An arginine on a β-strand stood out at the binding site of this membrane-anchored ubiquitin-fold protein from Pentapetalae, offering a positive charge near a small hydrophobic patch. The binder was a nanobody (VHH), and each variant was compared with the running best. All structures and binding effects described here were predicted by computation, not measured in a laboratory.

Target sequence: MAEVDDQLEIKFRLNDGSDIGPKAFPDATTVAALKETVISQWPREKENGPRTVKEVKLISAGKVLDNNKTVKDYRSPVSTLVDAVTTMHVIIQPLLTEKEKKPKDGDPKMNKCVCSIM

Starting nanobody: QVQLQESGGGLVQPGGSLRLSCAASGFTISLYFMYWVRQAPEKGLEWVSTIFGPENITNYKDSVKGRFTVSRDNAKNTLYLQMNSLKPEDAAQYYCARDDDDYDPFAYRGQGTQVTVSS

Computed backbone of the complex, before any changes:
């Protein structure tokens, strides 16, 4: 009996305050599927959109959402109010570049100093 | 009571630097998405930078990357924007804003501080 009550309107708020959606999603929708929607509906006029789920974090009610969980796992009682739209914040994490940029020397270092094979 | 208070603006020559501050009270700044936005005369608000969470996740409008740095001091509950290599197009009233998930992300902001860039 999964009916309209099993859906949540979700608005994805991007880093610059703009939004994708709102769009309805069934309670069973996984967080990974939500991230795929962000990727596929990324506004064309904004460059450098995410290309994979790993580049996307979703945050709702102050919590980072886990890919394996579903909308139902994070749904709050308030989200069942009439006309309620749940806002999830989107953070794009570049596929890293670990360490190369630490302002501090994260690498004082040893970097190739070992240059000589010692 | 929730309040945001910007300061640190002023007149600077092209290529100069300023550091803006945003003192927050009534809420813990690190628990929210916080923005720097700016508004030139007769223009709408323009997003500049975002910072969120304990991890200090930051993002910048492309035109300010490499020149501006957002940061915060959680002990002072204060947000900062370090602006280097200022250009005339950066002149605007600058605001810090707290995202209110339910509504307009930039509606909850302070009075702003003016940045003027001229030779």
């Amino acid at each position: 009996m999964a009916e309209v009550d099993d859906q949540l309107e979700i608005k994805f708020r991007l880093n610059d305050g703009s939004d994708i959606g709102p769009k309805a999603f069934p309670d069973a929708t996984t967080v990974a599927a939500l991230k795929e929607t962000v990727i596929s509906q990324w506004p064309r006029e904004k460059e450098n959109g995410p290309r994979t789920v790993k580049e996307v974090k979703l945050i709702s009610a102050g919590k980072v959402l886990d890919n394996n969980k579903t909308v139902k796992d994070y749904r709050s009682p308030v989200s069942t109010l009439v006309d309620a739209v749940t806002t999830m914040h989107v953070i794009i994490q570049p596929l890293l570049t670990e360490k190369e940029k630490k302002p501090k020397d994260g690498d004082p270092k040893m970097n190739k100093c070992v240059c000589s094979i010692m | 009571q929730v309040q945001l208070q910007e300061s640190g603006g002023g007149l600077v020559q092209p290529g100069g630097s300023l550091r803006l501050s945003c003192a927050a009270s009534g809420f813990t700044i690190s628990l929210y998405f916080m923005y720097w936005v700016r508004q030139a005369p007769e223009k709408g608000l323009e997003w500049v930078s975002t910072i969120f969470g304990p991890e200090n996740i930051t993002n910048y409008k492309d035109s300010v990357k490499g020149r501006f740095t957002v940061s915060r001091d959680n002990a002072k509950n204060t947000l900062y924007l370090q602006m280097n290599s200022l250009k005339p197009e950066d002149a605007a009233q600058y605001y810090c804003a707290r995202d209110d998930d339910d509504y307009d992300p930039f509606a909850y902001r302070g009075q702003g501080t003016q940045v003027t860039v001229s030779s």

Residues are numbered sequentially along each chain, without an antibody numbering scheme. In the starting model, that arginine, the target's Arg13, formed a salt bridge with Asp99 in the nanobody's CDR3. The binder's Phe33 (CDR1), Phe52 and Ile57 (both CDR2) covered the patch formed by the target's Ile59, His89 and Ile91. Nearby, the binder's Trp47, Thr50 and Asn59 hydrogen-bonded to a target loop at Asn15.

## Variant 1: F106D

The F106D variant was built from the starting design and was predicted to be a far weaker binder. Phe106, in CDR3, had only grazed the target's Asp16 and Gly17, and with aspartate there the complex could not be modelled reliably. A negative charge beside Asp16 may have been repelled, or the lost ring may have supported CDR3.

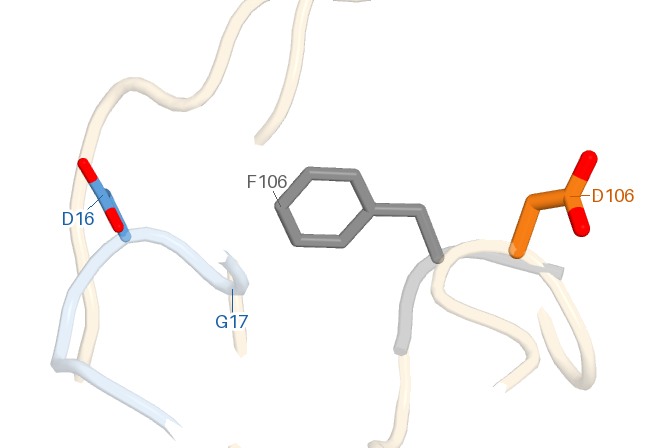
F106D is laid onto the earlier pose, with the old side chain in gray, the new one in orange and the target's Asp16 and Gly17 in blue. Dashes in these pictures mark polar contacts in a single prediction; a bond that most other predictions lack is treated as absent in the text.

## Variant 2: F106Y

With F106Y, predicted binding stayed about the same. Tyrosine kept the ring and added a hydrogen bond to the backbone of the target's Asp16. A new hydrogen bond often replaces one to water, which may explain why this one brought no clear gain. Phe106 was retained.

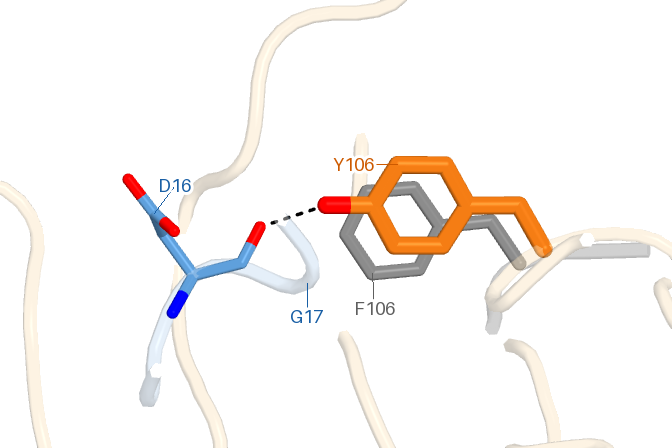
F106Y is shown beside the target's Asp16 and Gly17.

## Variant 3: D99Y

Carrying D99Y, the nanobody had a far weaker predicted interaction than the running best. Asp99 had paired with the target's Arg13 and rested against His89, whereas the variant had no dependable pose. Tyrosine removes the charge and adds bulk, and either could have upset this part of the interface.

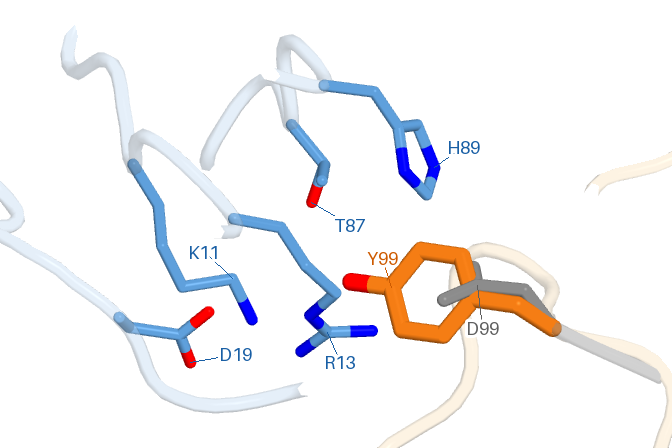
D99Y is overlaid on the earlier pose among the target's Lys11, Arg13, Asp19, Thr87 and His89.

## Variant 4: F33Y

The F33Y variant came out as the weaker binder in the prediction. Phe33 had lain against the target's Ile59 and His89, and its replacement left the binding geometry uncertain. Tyrosine differs by just a hydroxyl, so this largely nonpolar spot probably lacked either the room or a partner for that group.

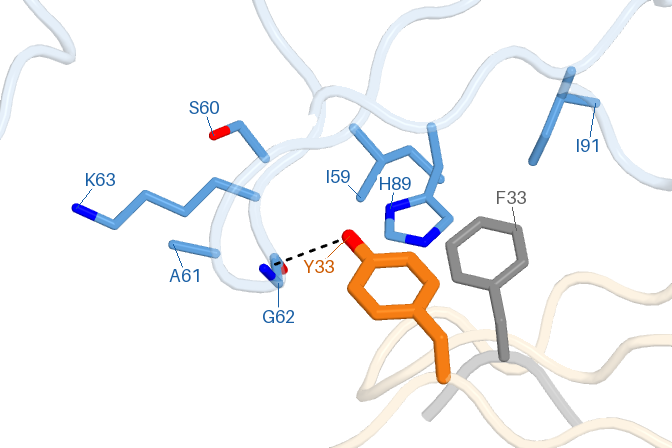
F33Y appears with the target's Ile59 through Lys63, His89 and Ile91.

## Variant 5: F33A

For F33A, the computed result was much worse binding. Alanine removed the ring that had met the target's Ile59 and His89, and no trustworthy arrangement emerged. A methyl group presumably could not reach far enough to cover that surface.

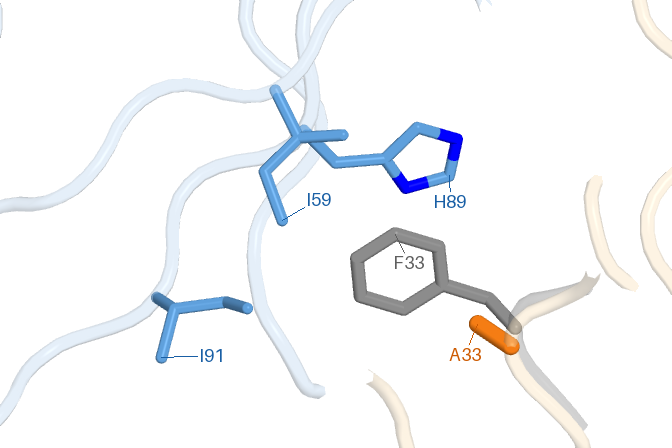
F33A is placed on the earlier pose beside the target's Ile59, His89 and Ile91.

## Variant 6: D101E

With D101E in CDR3, the modelled interaction roughly matched that of the running best. Glutamate preserved the backbone hydrogen bond and packing with the target's Thr87, but leaned on His89 where aspartate had hydrogen-bonded to it. The pose also shifted: the binder's Tyr35 settled against the target's Gly17, while its Phe33 lost contact with Ile59. These changes seemed to cancel out, and Asp101 stayed.

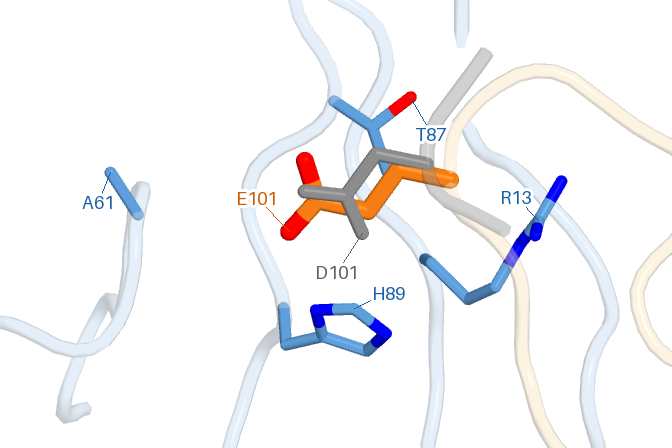
D101E is shown with the target's Arg13, Ala61, Thr87 and His89.

## Variant 7: Y35A and D104Q

Y35A and D104Q were introduced together, giving a weaker predicted binder with no reliable pose. Tyr35, in CDR1, had lightly brushed the target's Arg13, Asn15, Gly17 and His89, while Asp104, in CDR3, had made no consistent contact. Such sparse contacts did not explain the decline, and neither mutation could be blamed alone. The starting design remained the running best.

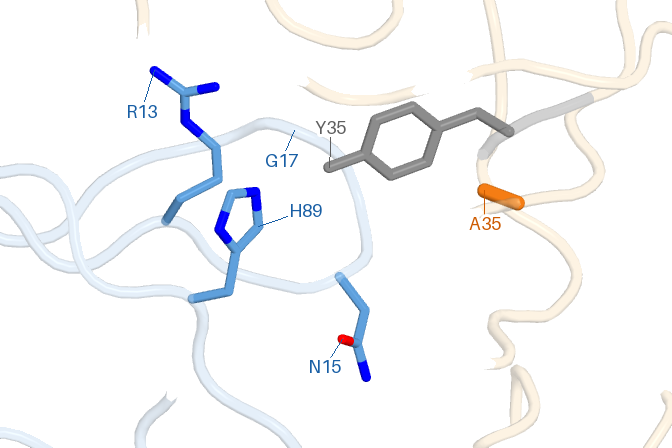
Y35A appears near the target's Arg13, Asn15, Gly17 and His89.

## Variant 8: Y103D

The Y103D variant was predicted to bind the target better. Tyr103, in CDR3, had made a backbone hydrogen bond to the target's Arg13, a contact that needs no aromatic ring. Aspartate put the side chain to use in a salt bridge with the target's Lys11. Engaging a second positive charge on this strand was the likely benefit, and Y103D was carried forward.

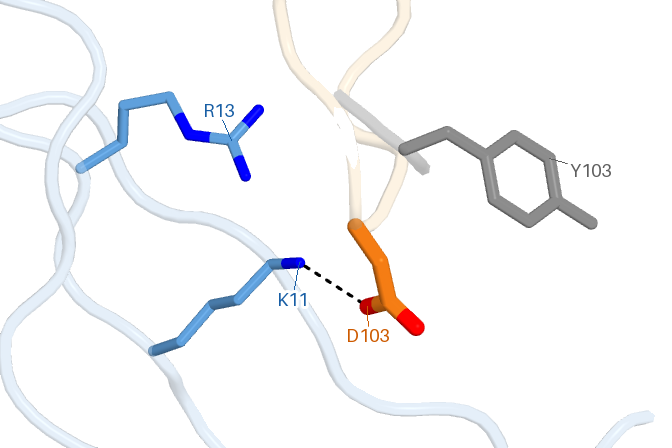
Y103D is shown with the target's Lys11 and Arg13.

## Variant 9: F52W

Carrying F52W, the nanobody formed a stronger predicted interaction than the running best. Phe52 had packed against the target's Ile59 alone, whereas tryptophan reached Val64 and Ile91 as well. Its broader ring system probably buried more of these branched, nonpolar side chains. The running best now held both Y103D and F52W.

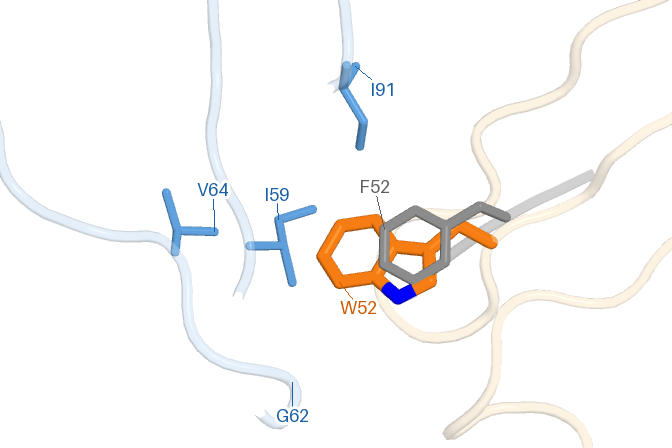
F52W appears beside the target's Ile59, Gly62, Val64 and Ile91.

## Variant 10: F33P and D103E

Built from that design, the variant with F33P and D103E was predicted to be a far weaker binder. Phe33 had by then been contacting the target's Ile59, His89 and Ile91, and Asp103 had been paired with Lys11, but the variant could not be placed with confidence. Proline removes the aromatic surface and constrains the backbone, while glutamate extends a charge farther out. Their effects could not be separated.

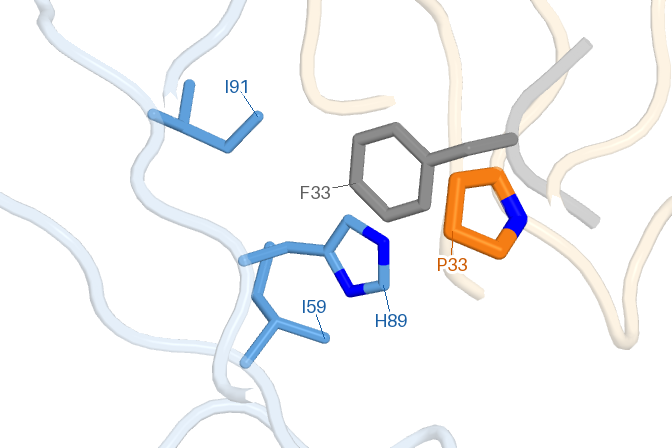
F33P is shown with the target's Ile59, His89 and Ile91.

## Variant 11: P105Y

With P105Y, predicted binding fell sharply. Pro105, in CDR3, had nestled against the target's Arg13 and Gly17, and the tyrosine variant yielded no convincing pose. Proline is compact and stiffens a loop, so its replacement may have crowded the target, loosened CDR3, or both.

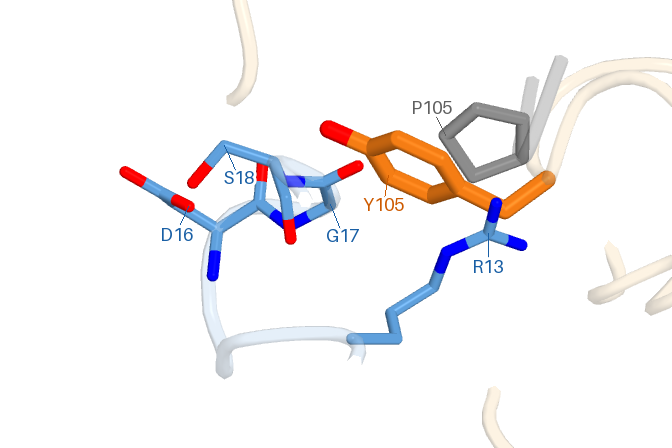
P105Y is laid onto the earlier pose near the target's Arg13, Asp16, Gly17 and Ser18.

## Variant 12: F33H

Bearing F33H, the nanobody had a far weaker computed interaction than the running best. No clear binding geometry replaced the packing of Phe33 against the target's Ile59, His89 and Ile91. Histidine is aromatic but smaller and more polar. Together with F33Y, this suggested that the patch needed a nonpolar ring.

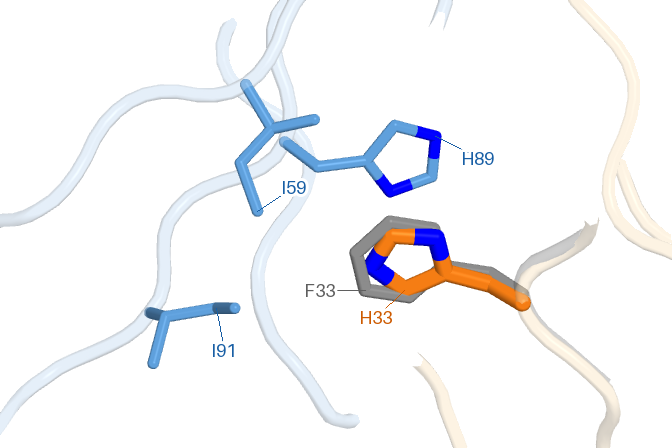
F33H is overlaid on the earlier pose with the target's Ile59, His89 and Ile91.

## Variant 13: N59T

The N59T variant was predicted to be neither stronger nor weaker. In the running best, Asn59 of CDR2 rested against the target's Asn15 without the hydrogen bond seen at the start. Threonine, also small and polar, made the same contact, so the amide appeared dispensable. The mutation was not kept.

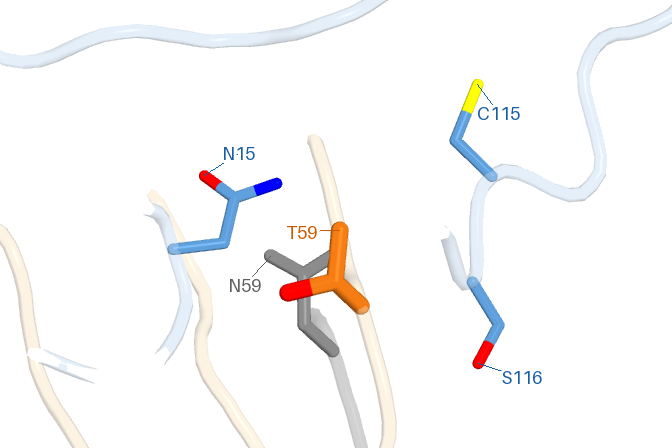
N59T is shown with the target's Asn15, Cys115 and Ser116.

## Variant 14: D99Y

Tried this time alongside Y103D and F52W, D99Y again gave much worse predicted binding. It removed the aspartate that bridged to the target's Arg13 and touched His89, leaving the pose unresolved. The added salt bridge to Lys11 apparently could not compensate.

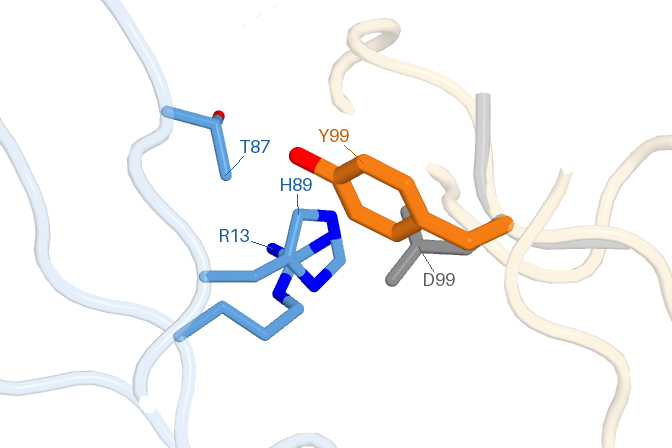
D99Y is placed on the earlier pose beside the target's Arg13, Thr87 and His89.

## Variant 15: F33L

Carrying F33L, the nanobody formed a far weaker modelled interaction than the running best. Leucine kept contact with the target's His89 but lost Ile59 and Ile91. As the pose shifted, the binder's Ile57 met the target's Gln93 and its Asp99 gained a hydrogen bond to His89, while its Asp101 lost the backbone bond to Thr87. Hydrophobicity alone seemed insufficient without phenylalanine's flat shape and reach.

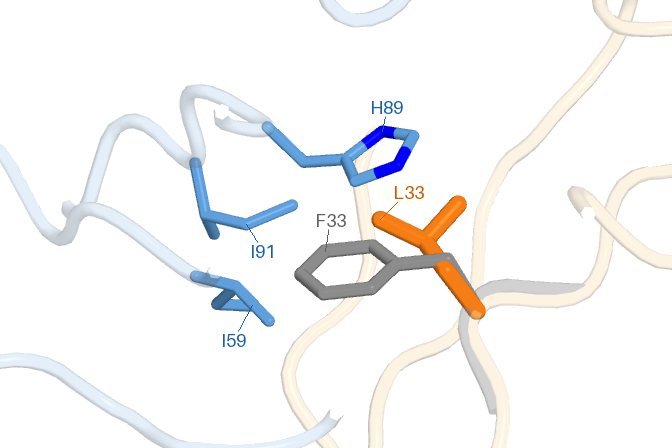
F33L is shown with the old binder laid onto the new pose, near the target's Ile59, His89 and Ile91.

## Variant 16: Y35S

The Y35S variant, made from the running best, was a far weaker binder in the prediction. Serine lost tyrosine's glancing contacts with the target's Arg13, Asn15, Gly17 and His89, although the binder's Phe106 gained packing against Asp16. Those small changes hardly explained so large a drop. The ring may have filled space or braced CDR3, which would also fit the decline of the variant containing Y35A.

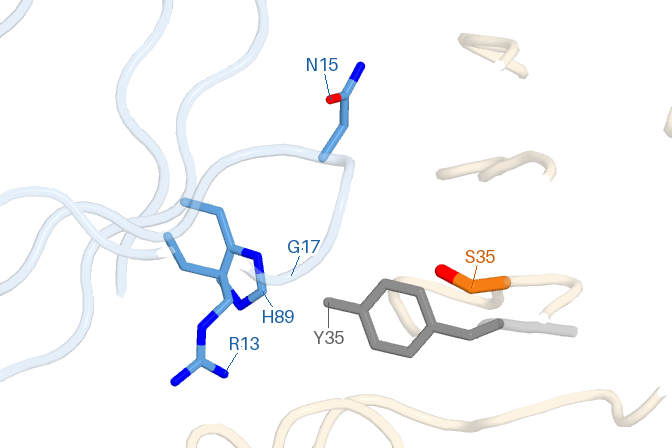
Y35S appears with the target's Arg13, Asn15, Gly17 and His89.

## Variant 17: N59R and D102Y

With N59R and D102Y together, the nanobody was predicted to bind better. Arg59 still lay against the target's Asn15, and this longer residue also hydrogen-bonded to the backbone of Ile92. In CDR3, Tyr102 made the same backbone hydrogen bonds to the target's Lys11 and Arg13 as Asp102 had. The new bond was one plausible contribution, but neither mutation was tested alone, so the credit belonged to the pair. Both were kept.

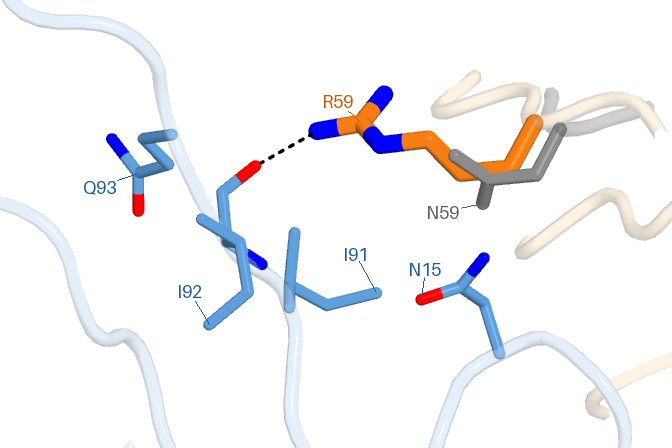
N59R is shown beside the target's Asn15, Ile91, Ile92 and Gln93.

## The overall best design

The best design combined F52W, N59R, D102Y and Y103D. It was predicted to bind far better than the start, and its interface was modelled with confidence.

Final sequence: QVQLQESGGGLVQPGGSLRLSCAASGFTISLYFMYWVRQAPEKGLEWVSTIWGPENITRYKDSVKGRFTVSRDNAKNTLYLQMNSLKPEDAAQYYCARDDDYDDPFAYRGQGTQVTVSS

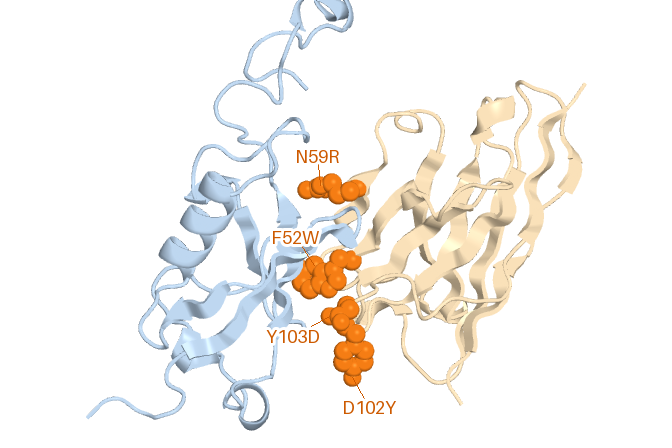
The whole final complex is shown with the target in pale blue, the binder in pale orange and the side chains that differ from the start as orange spheres.

## What the predictions favored

Over the target's hydrophobic patch, the predictions favored aromatic side chains fitted to each position. Tryptophan did better than phenylalanine at binder position 52, covering the target's Ile59, Gly62 and Val64 in the final model, while the binder's Ile57 lay on Ile91. Position 33 called for phenylalanine, since smaller, aliphatic and more polar replacements all fared worse.

Opposite the target's positive charges, they favored acidic residues: the binder's Asp99 for Arg13 and Asp103 for Lys11. The final model also paired the binder's Glu55 with the target's Lys57 and left its Asp62 near the like-charged Glu47, though neither position was tested. Binder positions 101 and 102 bonded through their backbones and accepted the replacements tried.

Around the target's loop from Asn15 to Gly17, the favored design kept the hydrogen bonds from Trp47 and Thr50, a compact Pro105 and an aromatic ring at position 106. It also gained from Arg59 in combination with Tyr102. The changes to avoid were tyrosine at 99 or 105, any of the tested substitutions at 33, and small polar replacements for Tyr35 or Phe106, which mattered more to predicted binding than their light contacts suggested.